Side-chain requirements for a minibinder against an IS110 family transposase

A protein surface that mixes nonpolar side chains with exposed backbone and hydroxyl groups poses a chemical problem: a partner must cover the oily parts while compensating the polar groups for the water they lose. The site considered here, on an IS110 family transposase from Pseudomonadota, is such a surface, formed from strands, loops and a helix. All structures described below, and all gains, losses and unchanged outcomes, are estimated by computation and have not been measured.

The target sequence, which may be one domain of the protein, is: MTIQTPIVGIDVAKESLSLYRLDTQQASTLANARSTILAWLKTLPADCSLAIEATSTYHVLLADLAYQRGHRIYVIDGYRLSNYRKGIGGRVKNDQSDARLLARYLAHEQRQLRPWKPTSKAY

The starting minibinder, 71 residues long, is: GLSLEQLREGLKFIMRKEGVSDEETDKFFERNKNDPIMLISIAALVENYIKGPEDAKTNIRFIKRIIKLQQ

Predicted complex (target, then binder):
């Protein structure tokens, strides 16, 4: 049994973040803005694992802020996510959100993934 | 922090400038007042309106979109 860290799946869009906390099974929506992200991060336990699908550059603000607070970030490829969805048998009336799917994917595959790191170190 | 009623009135003030009626904003607020994550977006907008014009624009558009979707 390894360390159980809270997992949050996050589906990123230009102006919004769809959040799913795996441990509480709570789905929610947050503005994709610096002040709201910082406020939300203060509500999380330390050292959460965040699963994000890269969508253009919209995830970078969230990823940077979460990384600076000591969270682990996993950027998940959309092709892998699509294959995972098919593999869990969701072919009929599957209405799982992408945020929930990302959280479940990370819970399953975390040991085989490397955490994301910022590409710029100009801090 | 601001009370729930202070957040409601601040949100109405901001949304009026965006063409959203008090009735629409009140309906949105009643629907979301028990969602602690949505309250983060509302509080961030109201408390920082004059300090962060770029953040304010994004938060305004986000809340306007939710108001439209929840009609």
């Amino acid at each position: 049994m390894t360390i159980q860290t809270p997992i949050v799946g996050i589906d990123v869009a230009k102006e919004s973040l769809s959040l799913y906390r795996l441990d509480t099974q709570q789905a929610s929506t947050l503005a994709n803005a610096r002040s709201t992200i910082l406020a939300w991060l203060k509500t999380l336990p330390a050292d959460c694992s965040l699963a994000i699908e890269a969508t253009s550059t919209y995830h970078v603000l969230l990823a940077d802020l979460a990384y600076q607070r000591g969270h682990r970030i996993y950027v998940i490829d959309g092709y892998r996510l699509s294959n995972y969805r098919k593999g869990i048998g969701g072919r009929v009336k599957n209405d799982q959100s992408d945020a929930r799917l990302l959280a479940r994917y990370l819970a399953h595959e975390q040991r085989q993934l490397r955490p994301w790191k910022p590409t710029s170190k100009a801090y | 922090g601001l009370s729930l009623e202070q957040l409601r009135e601040g949100l109405k003030f901001i949304m009026r400038k965006e063409g959203v009626s008090d009735e629409e904003t009140d309906k949105f607020f009643e629907r979301n007042k028990n969602d602690p994550i949505m309250l983060i977006s509302i509080a961030a907008l109201v408390e920082n309106y004059i300090k962060g014009p770029e953040d304010a624009k994004t938060n305004i558009r986000f809340i306007k979109r939710i108001i439209k979707l929840q009609q």

The binder meets the target through helices 3 and 4. Helix 3 lies against the target strand running from S28 to A31 and the helix bearing S35, T36, A39 and W40. Helix 4 shares that strand and also reaches target E15, S16, A33 and S35. Each variant is made from, and compared with, the best design so far, called the incumbent.

1. F62K places a lysine on binder helix 4, where phenylalanine rests against target S16, T29, L30 and A31. The variant is predicted to bind far worse, and the starting design remains the incumbent. No reliable bound arrangement emerges. A flexible, charged chain is probably a poor substitute for a flat, nonpolar ring lying across the strands.

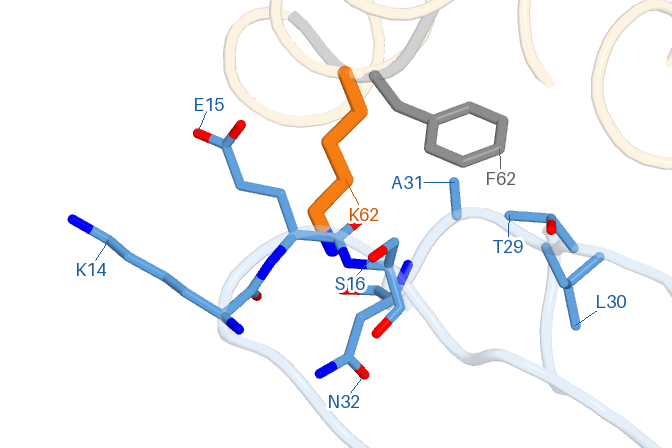
F62K laid onto the incumbent's pose, with the old side chain in gray, the new one in orange and target residues, including S16, T29, L30 and A31, in blue. The close-ups each come from a single predicted structure, whose polar contacts are dashed; the discussion ignores those that don't recur across predictions.

2. D55E/F62Y lengthens an acid on helix 4 that hydrogen-bonds to the backbone and side chain of target S35, and adds a hydroxyl to the ring covering the strands. Computed binding goes down sharply, and the binder cannot be placed with confidence. Although both mutations are conservative, either a displaced carboxylate or a buried hydroxyl could be costly, and their effects cannot be separated.

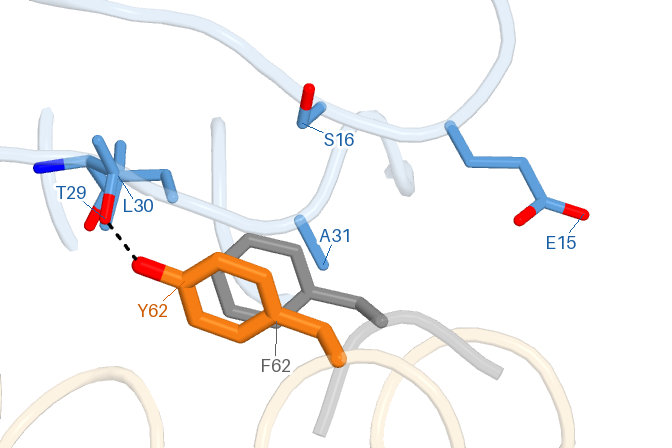
F62Y beside target E15, S16, T29, L30 and A31.

3. A44N/F62N introduces amides at the helix 3 alanine that touches target S35 and T36 and at the phenylalanine over the strands. The pair is predicted to be strongly deleterious. There is no trustworthy complex to inspect, but loss of the ring's broad surface is a plausible cause, as is crowding at binder position 44.

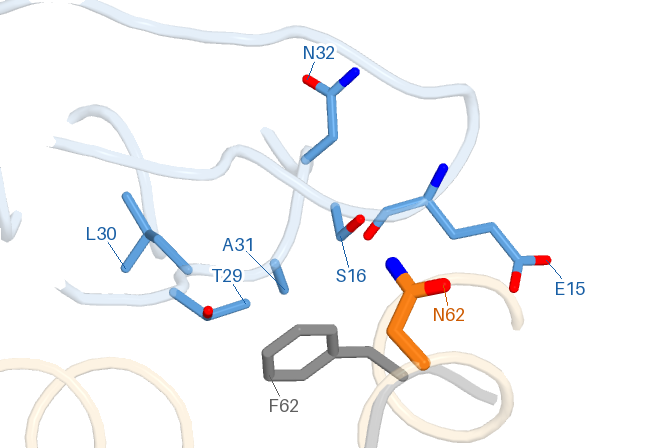
F62N superimposed on the incumbent's pose, near target S16, T29, L30 and A31.

4. I37E puts a carboxylate on helix 3 in place of an isoleucine that contacts target S28 and L30. This mutation is expected to hurt severely, and it leaves the binding geometry uncertain. Target L30 offers a charge no compensation for lost water, which suggests that this position needs a nonpolar side chain.

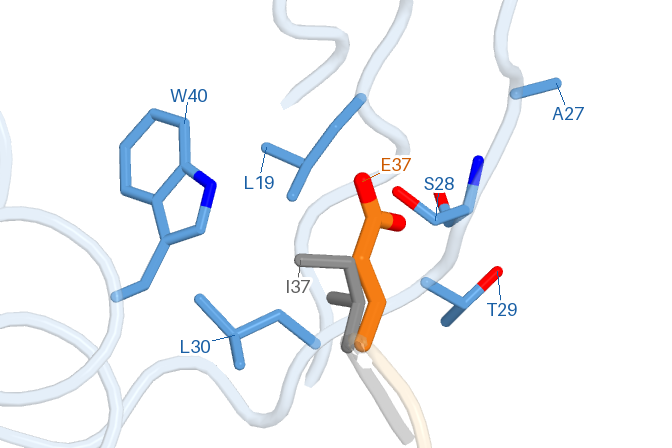
I37E laid onto the incumbent's pose, with target L19, S28, L30 and W40.

5. I40W enlarges the helix 3 isoleucine seated among target L30, T36, A39 and W40. Computed binding falls steeply, with no dependable placement of the binder. Tryptophan is also hydrophobic, so the likelier difficulty is shape: its rigid indole may not fit where the target's strand and helix meet.

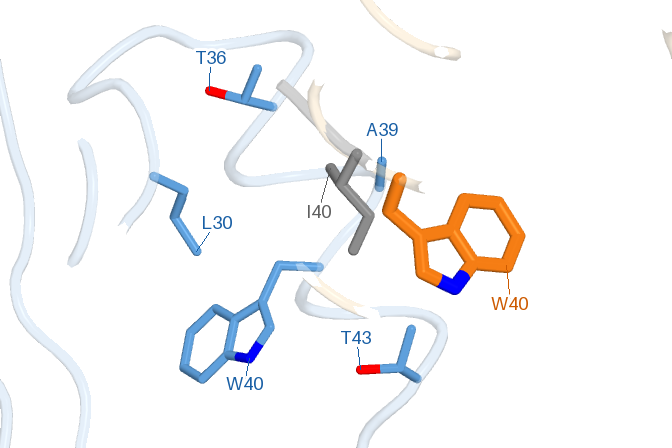
Binder mutation I40W among target L30, T36, A39, W40 and T43.

6. M38N changes a helix 3 methionine that only grazes target T29. The mutation is predicted to be neutral and is not retained. The asparagine brushes target S28, while binder D55 gains a hydrogen bond to the backbone of target R34 and binder I37 loses contact with target L30. Position 38 appears peripheral enough to accept a polar residue.

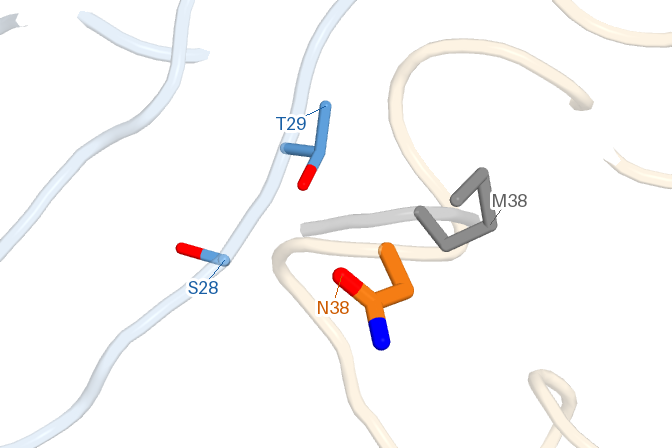
M38N next to target S28 and T29.

7. S41F substitutes an aromatic ring for the helix 3 serine that hydrogen-bonds to the backbone of target A31. The variant is predicted to bind much worse, and no convincing complex is obtained. The phenylalanine side chain cannot supply that bond, and it probably forces bulk against backbone that needs a polar partner.

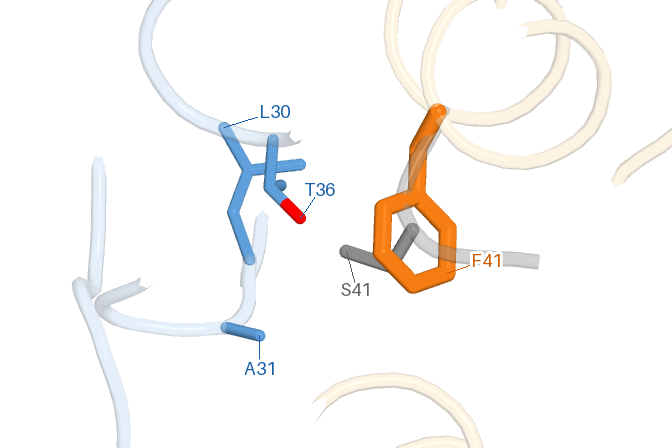
S41F with target L30, A31 and T36.

8. F62D exchanges the ring over target S16, T29, L30 and A31 for a short acid. A large drop in computed binding follows, and the binder's position is unresolved. Aspartate would cover little of the strand surface and is expensive to strip of water, either of which could explain the loss.

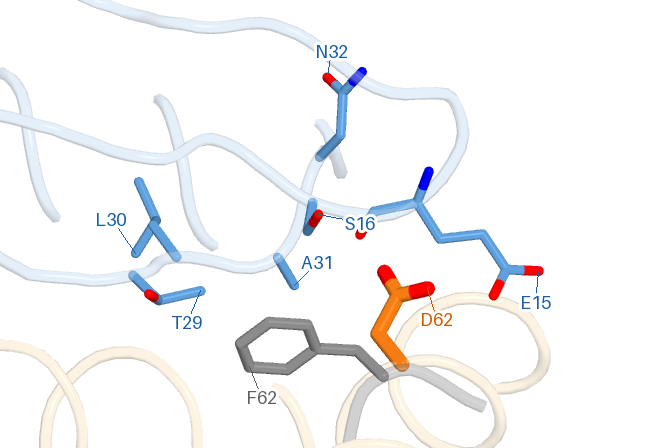
F62D overlaid on the incumbent's pose, near target E15, S16, L30 and A31.

9. F62I offers the same strand surface a branched aliphatic side chain in place of the ring. It is predicted to be highly deleterious, again without a credible bound structure. Hydrophobicity alone therefore seems insufficient at binder position 62, where the reach and flat face of phenylalanine probably matter as well.

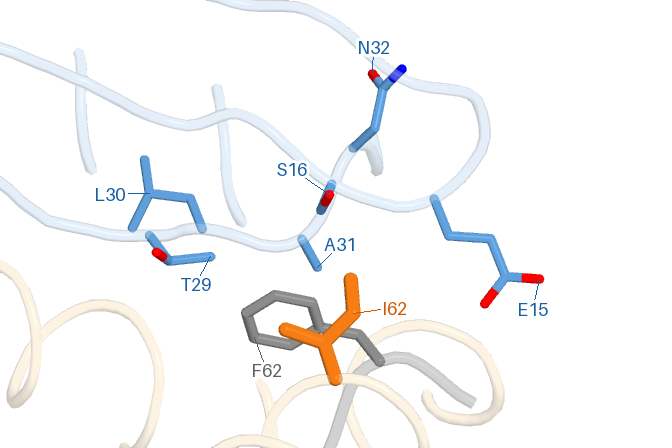
F62I against target S16, T29, L30 and A31.

10. A44S/N59K adds a hydroxyl to the alanine beside target S35 and T36, and replaces a helix 4 asparagine that lightly touches target A31, A33, S35 and T36. Computed binding is essentially unchanged, so neither mutation is kept. Both new side chains hydrogen-bond to target S35, while binder T58 loses its contact with target A33. The new bonds may do little more than replace bonds to water, or the mutations may offset one another.

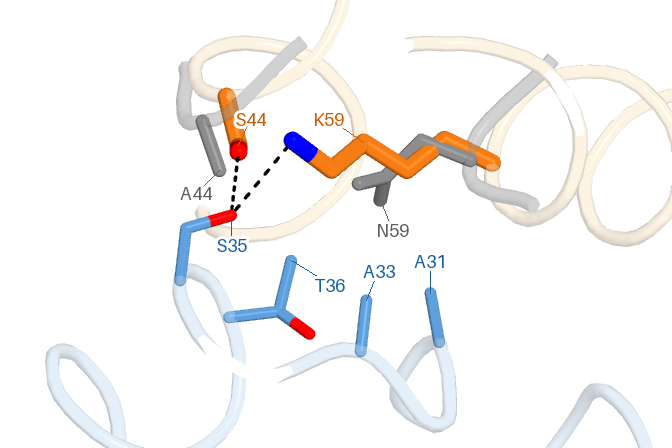
A44S/N59K around target A31, A33, S35 and T36.

11. I37S/S41R shrinks the isoleucine lying on target S28 and L30 and puts a long cation in place of the serine bonded to target A31. The combination is expected to hurt greatly. With no reliable geometry available, lost nonpolar contact and crowding at the strand are both reasonable explanations, and neither mutation can be singled out.

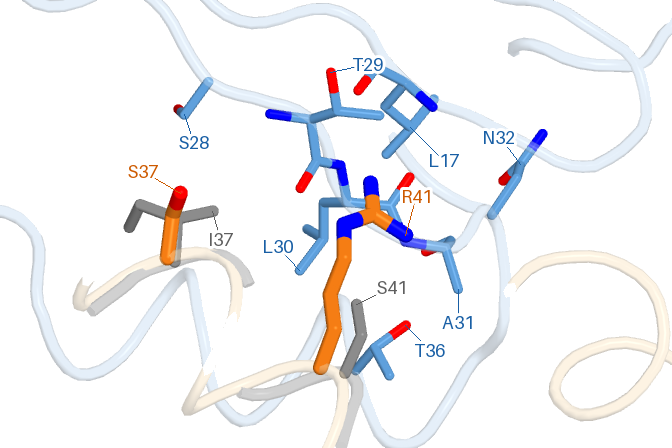
I37S/S41R laid onto the incumbent's pose, along target S28, T29, L30 and A31.

12. I40Y sets a phenol where the binder's isoleucine meets target L30, T36, A39 and W40. The variant is predicted to bind worse, though the penalty is smaller than with tryptophan. Its placement is also uncertain. Taken together, the aromatic substitutions suggest that this space suits a compact aliphatic residue.

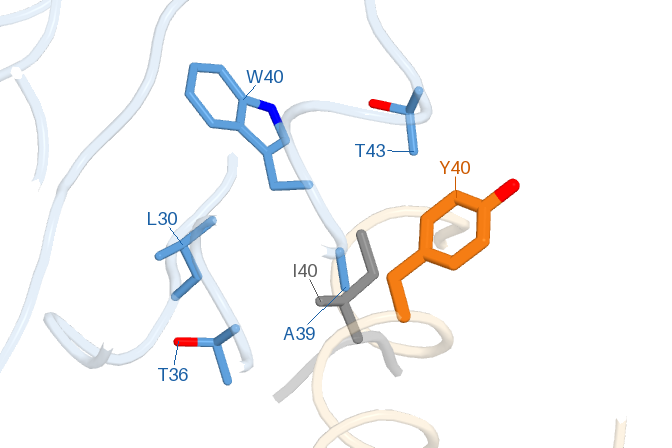
Binder mutation I40Y facing target L30, T36, A39, W40 and T43.

13. F62E replaces the phenylalanine spanning target S16 and T29 to A31 with glutamate. Computed binding goes far down, and no well-defined complex results. The extra methylene relative to aspartate brings no rescue, presumably because the ring is still missing and a charge still faces the strands, close to the acidic target E15.

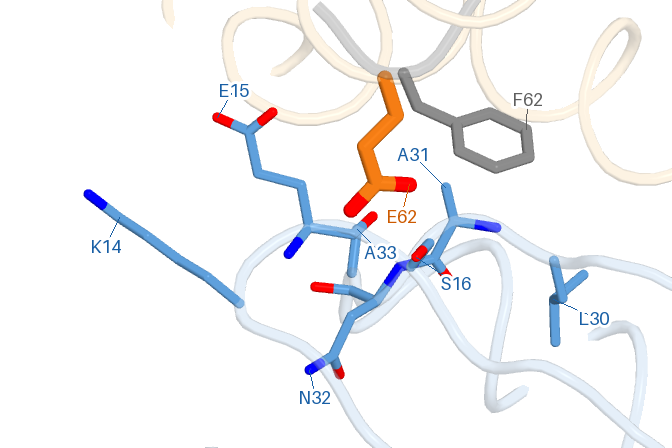
F62E superimposed on the incumbent's pose, with target E15, S16, L30 and A31.

14. S41N converts the serine bonded to the backbone of target A31 into an amide. This variant is predicted to bind far better and becomes the incumbent. The asparagine hydrogen-bonds to the backbone at both T29 and A31 of the target and lies against L30 between them. An amide can donate and accept at once, so it probably pairs with the strand much as a neighbouring strand would. That apparently outweighs the loss of contacts from binder I40 to target L30 and binder A44 to target T36, and of the bond from binder D55 to the target S35 side chain.

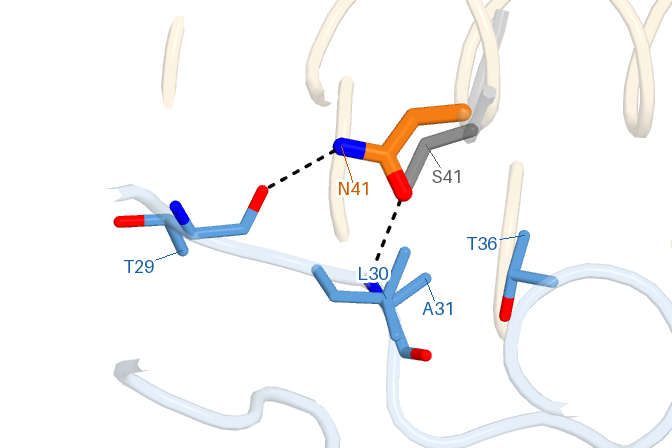
S41N alongside target T29, L30, A31 and T36.

15. N48D, made with S41N in place, turns a helix 3 amide that hydrogen-bonds to target S35 into an acid of similar size. The mutation is predicted to be beneficial and is carried forward. Aspartate bonds to the same serine, so the contacts alone do not explain the gain. A charged acceptor may simply engage the hydroxyl more effectively.

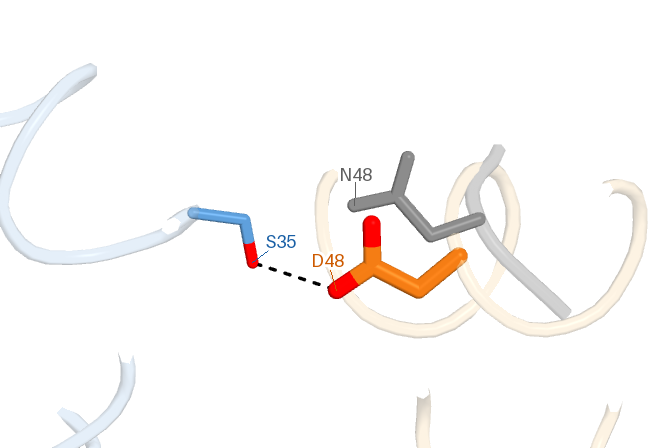
N48D with target S35.

16. L39M alters a leucine on binder helix 3 that has no persistent contact with the target. Computed binding stays about level, and the incumbent stands. Methionine makes no lasting contact either, as might be expected of a mild exchange outside the interface.

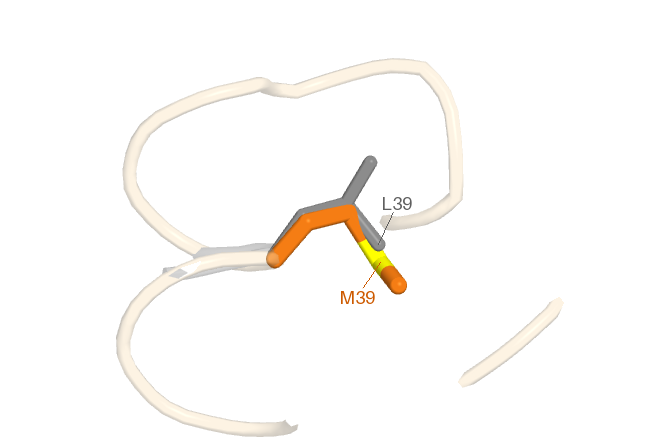
Binder mutation L39M, with no target residue near enough to be drawn.

17. R65K swaps one cation for another on helix 4, where arginine forms a salt bridge with target E15. The exchange is expected neither to help nor to hurt, and arginine is retained. Lysine preserves the bridge, suggesting that the particular shape of the guanidinium group is unimportant here.

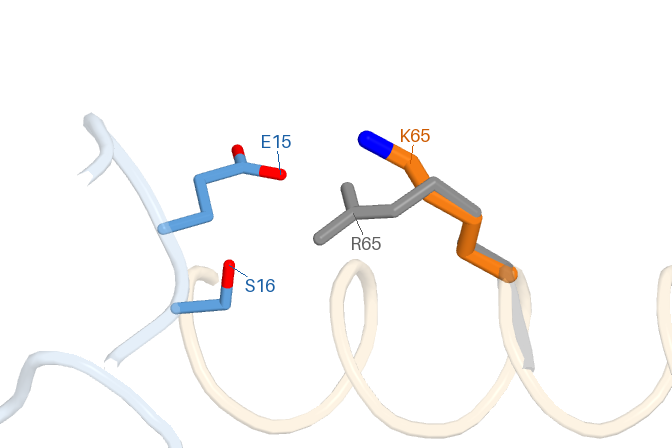
R65K near target E15 and S16.

18. I37M/I66Q replaces the isoleucine on target S28 and L30 with an unbranched chain, and makes polar a helix 4 position that lacks any stable target contact. Computed binding goes up, and both mutations join the incumbent. Methionine keeps the earlier contacts and extends to target W40, while binder I40 trades target W40 for L30. The glutamine only skims target T29. The longer nonpolar reach of methionine is an attractive explanation, but neither mutation is tested alone.

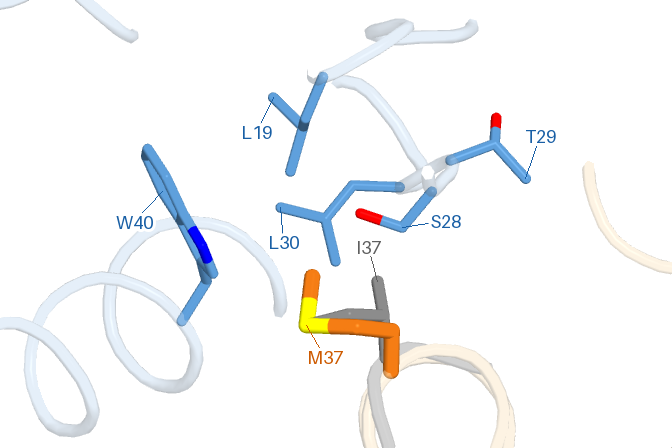
I37M among target L19, S28, L30 and W40.

19. D48E/F62L lengthens the acid bonded to target S35 and puts leucine in place of the ring on target S16, T29, L30 and A31. The variant is predicted to bind far worse and is set aside. Glutamate touches S35 without the hydrogen bond, and leucine reaches only L30 and A31. Binder A44 also parts from target S35 and T36, and binder T58 from target A33, although binder I40 regains target W40. Both mutations give up contacts, so both may contribute.

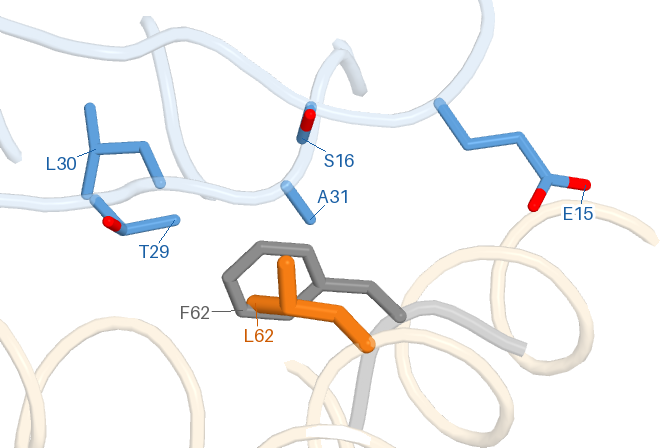
F62L over target S16, T29, L30 and A31.

The best design overall carries I37M/S41N/N48D/I66Q and is predicted to bind far better than the starting design, with a confidently modelled interface. Its sequence is: GLSLEQLREGLKFIMRKEGVSDEETDKFFERNKNDPMMLINIAALVEDYIKGPEDAKTNIRFIKRQIKLQQ

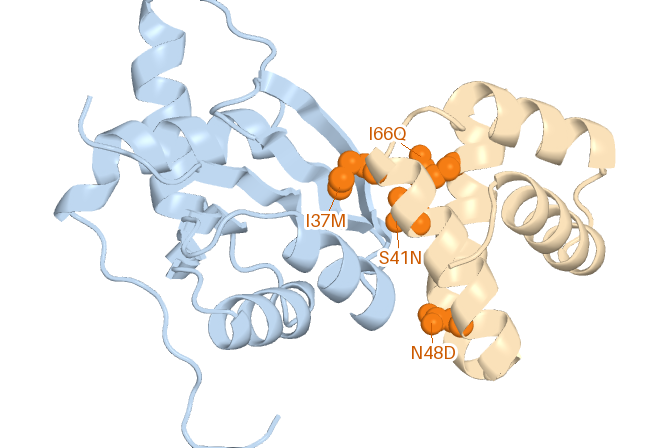
The final complex, with the target in pale blue, the binder in pale orange and the side chains that differ from the start as orange spheres.

The predictions favor a binder that satisfies the backbone of the target strand and surrounds it with closely fitted nonpolar groups. Asparagine at binder position 41, bonded to target T29 and A31, gives the largest predicted gain. Phenylalanine is preferred at binder position 62, where every replacement, alone or paired, is predicted to be strongly deleterious. Around target L30 and W40, the models favor a compact isoleucine at binder position 40 and a nonpolar chain at 37, with methionine supported only in company with I66Q.

Toward the target helix, the preferred design uses a short acid at position 48 to bond with target S35, accompanied by binder N59 and a small residue at 44. Binder T58 and R61 lie against target E15, the arginine forming a salt bridge, while binder positions 38, 39 and 65 tolerate the substitutions tried. The changes to avoid, by these predictions, are an acid at binder position 37, aromatic bulk at 40 or 41, and a charged or smaller aliphatic side chain at 62.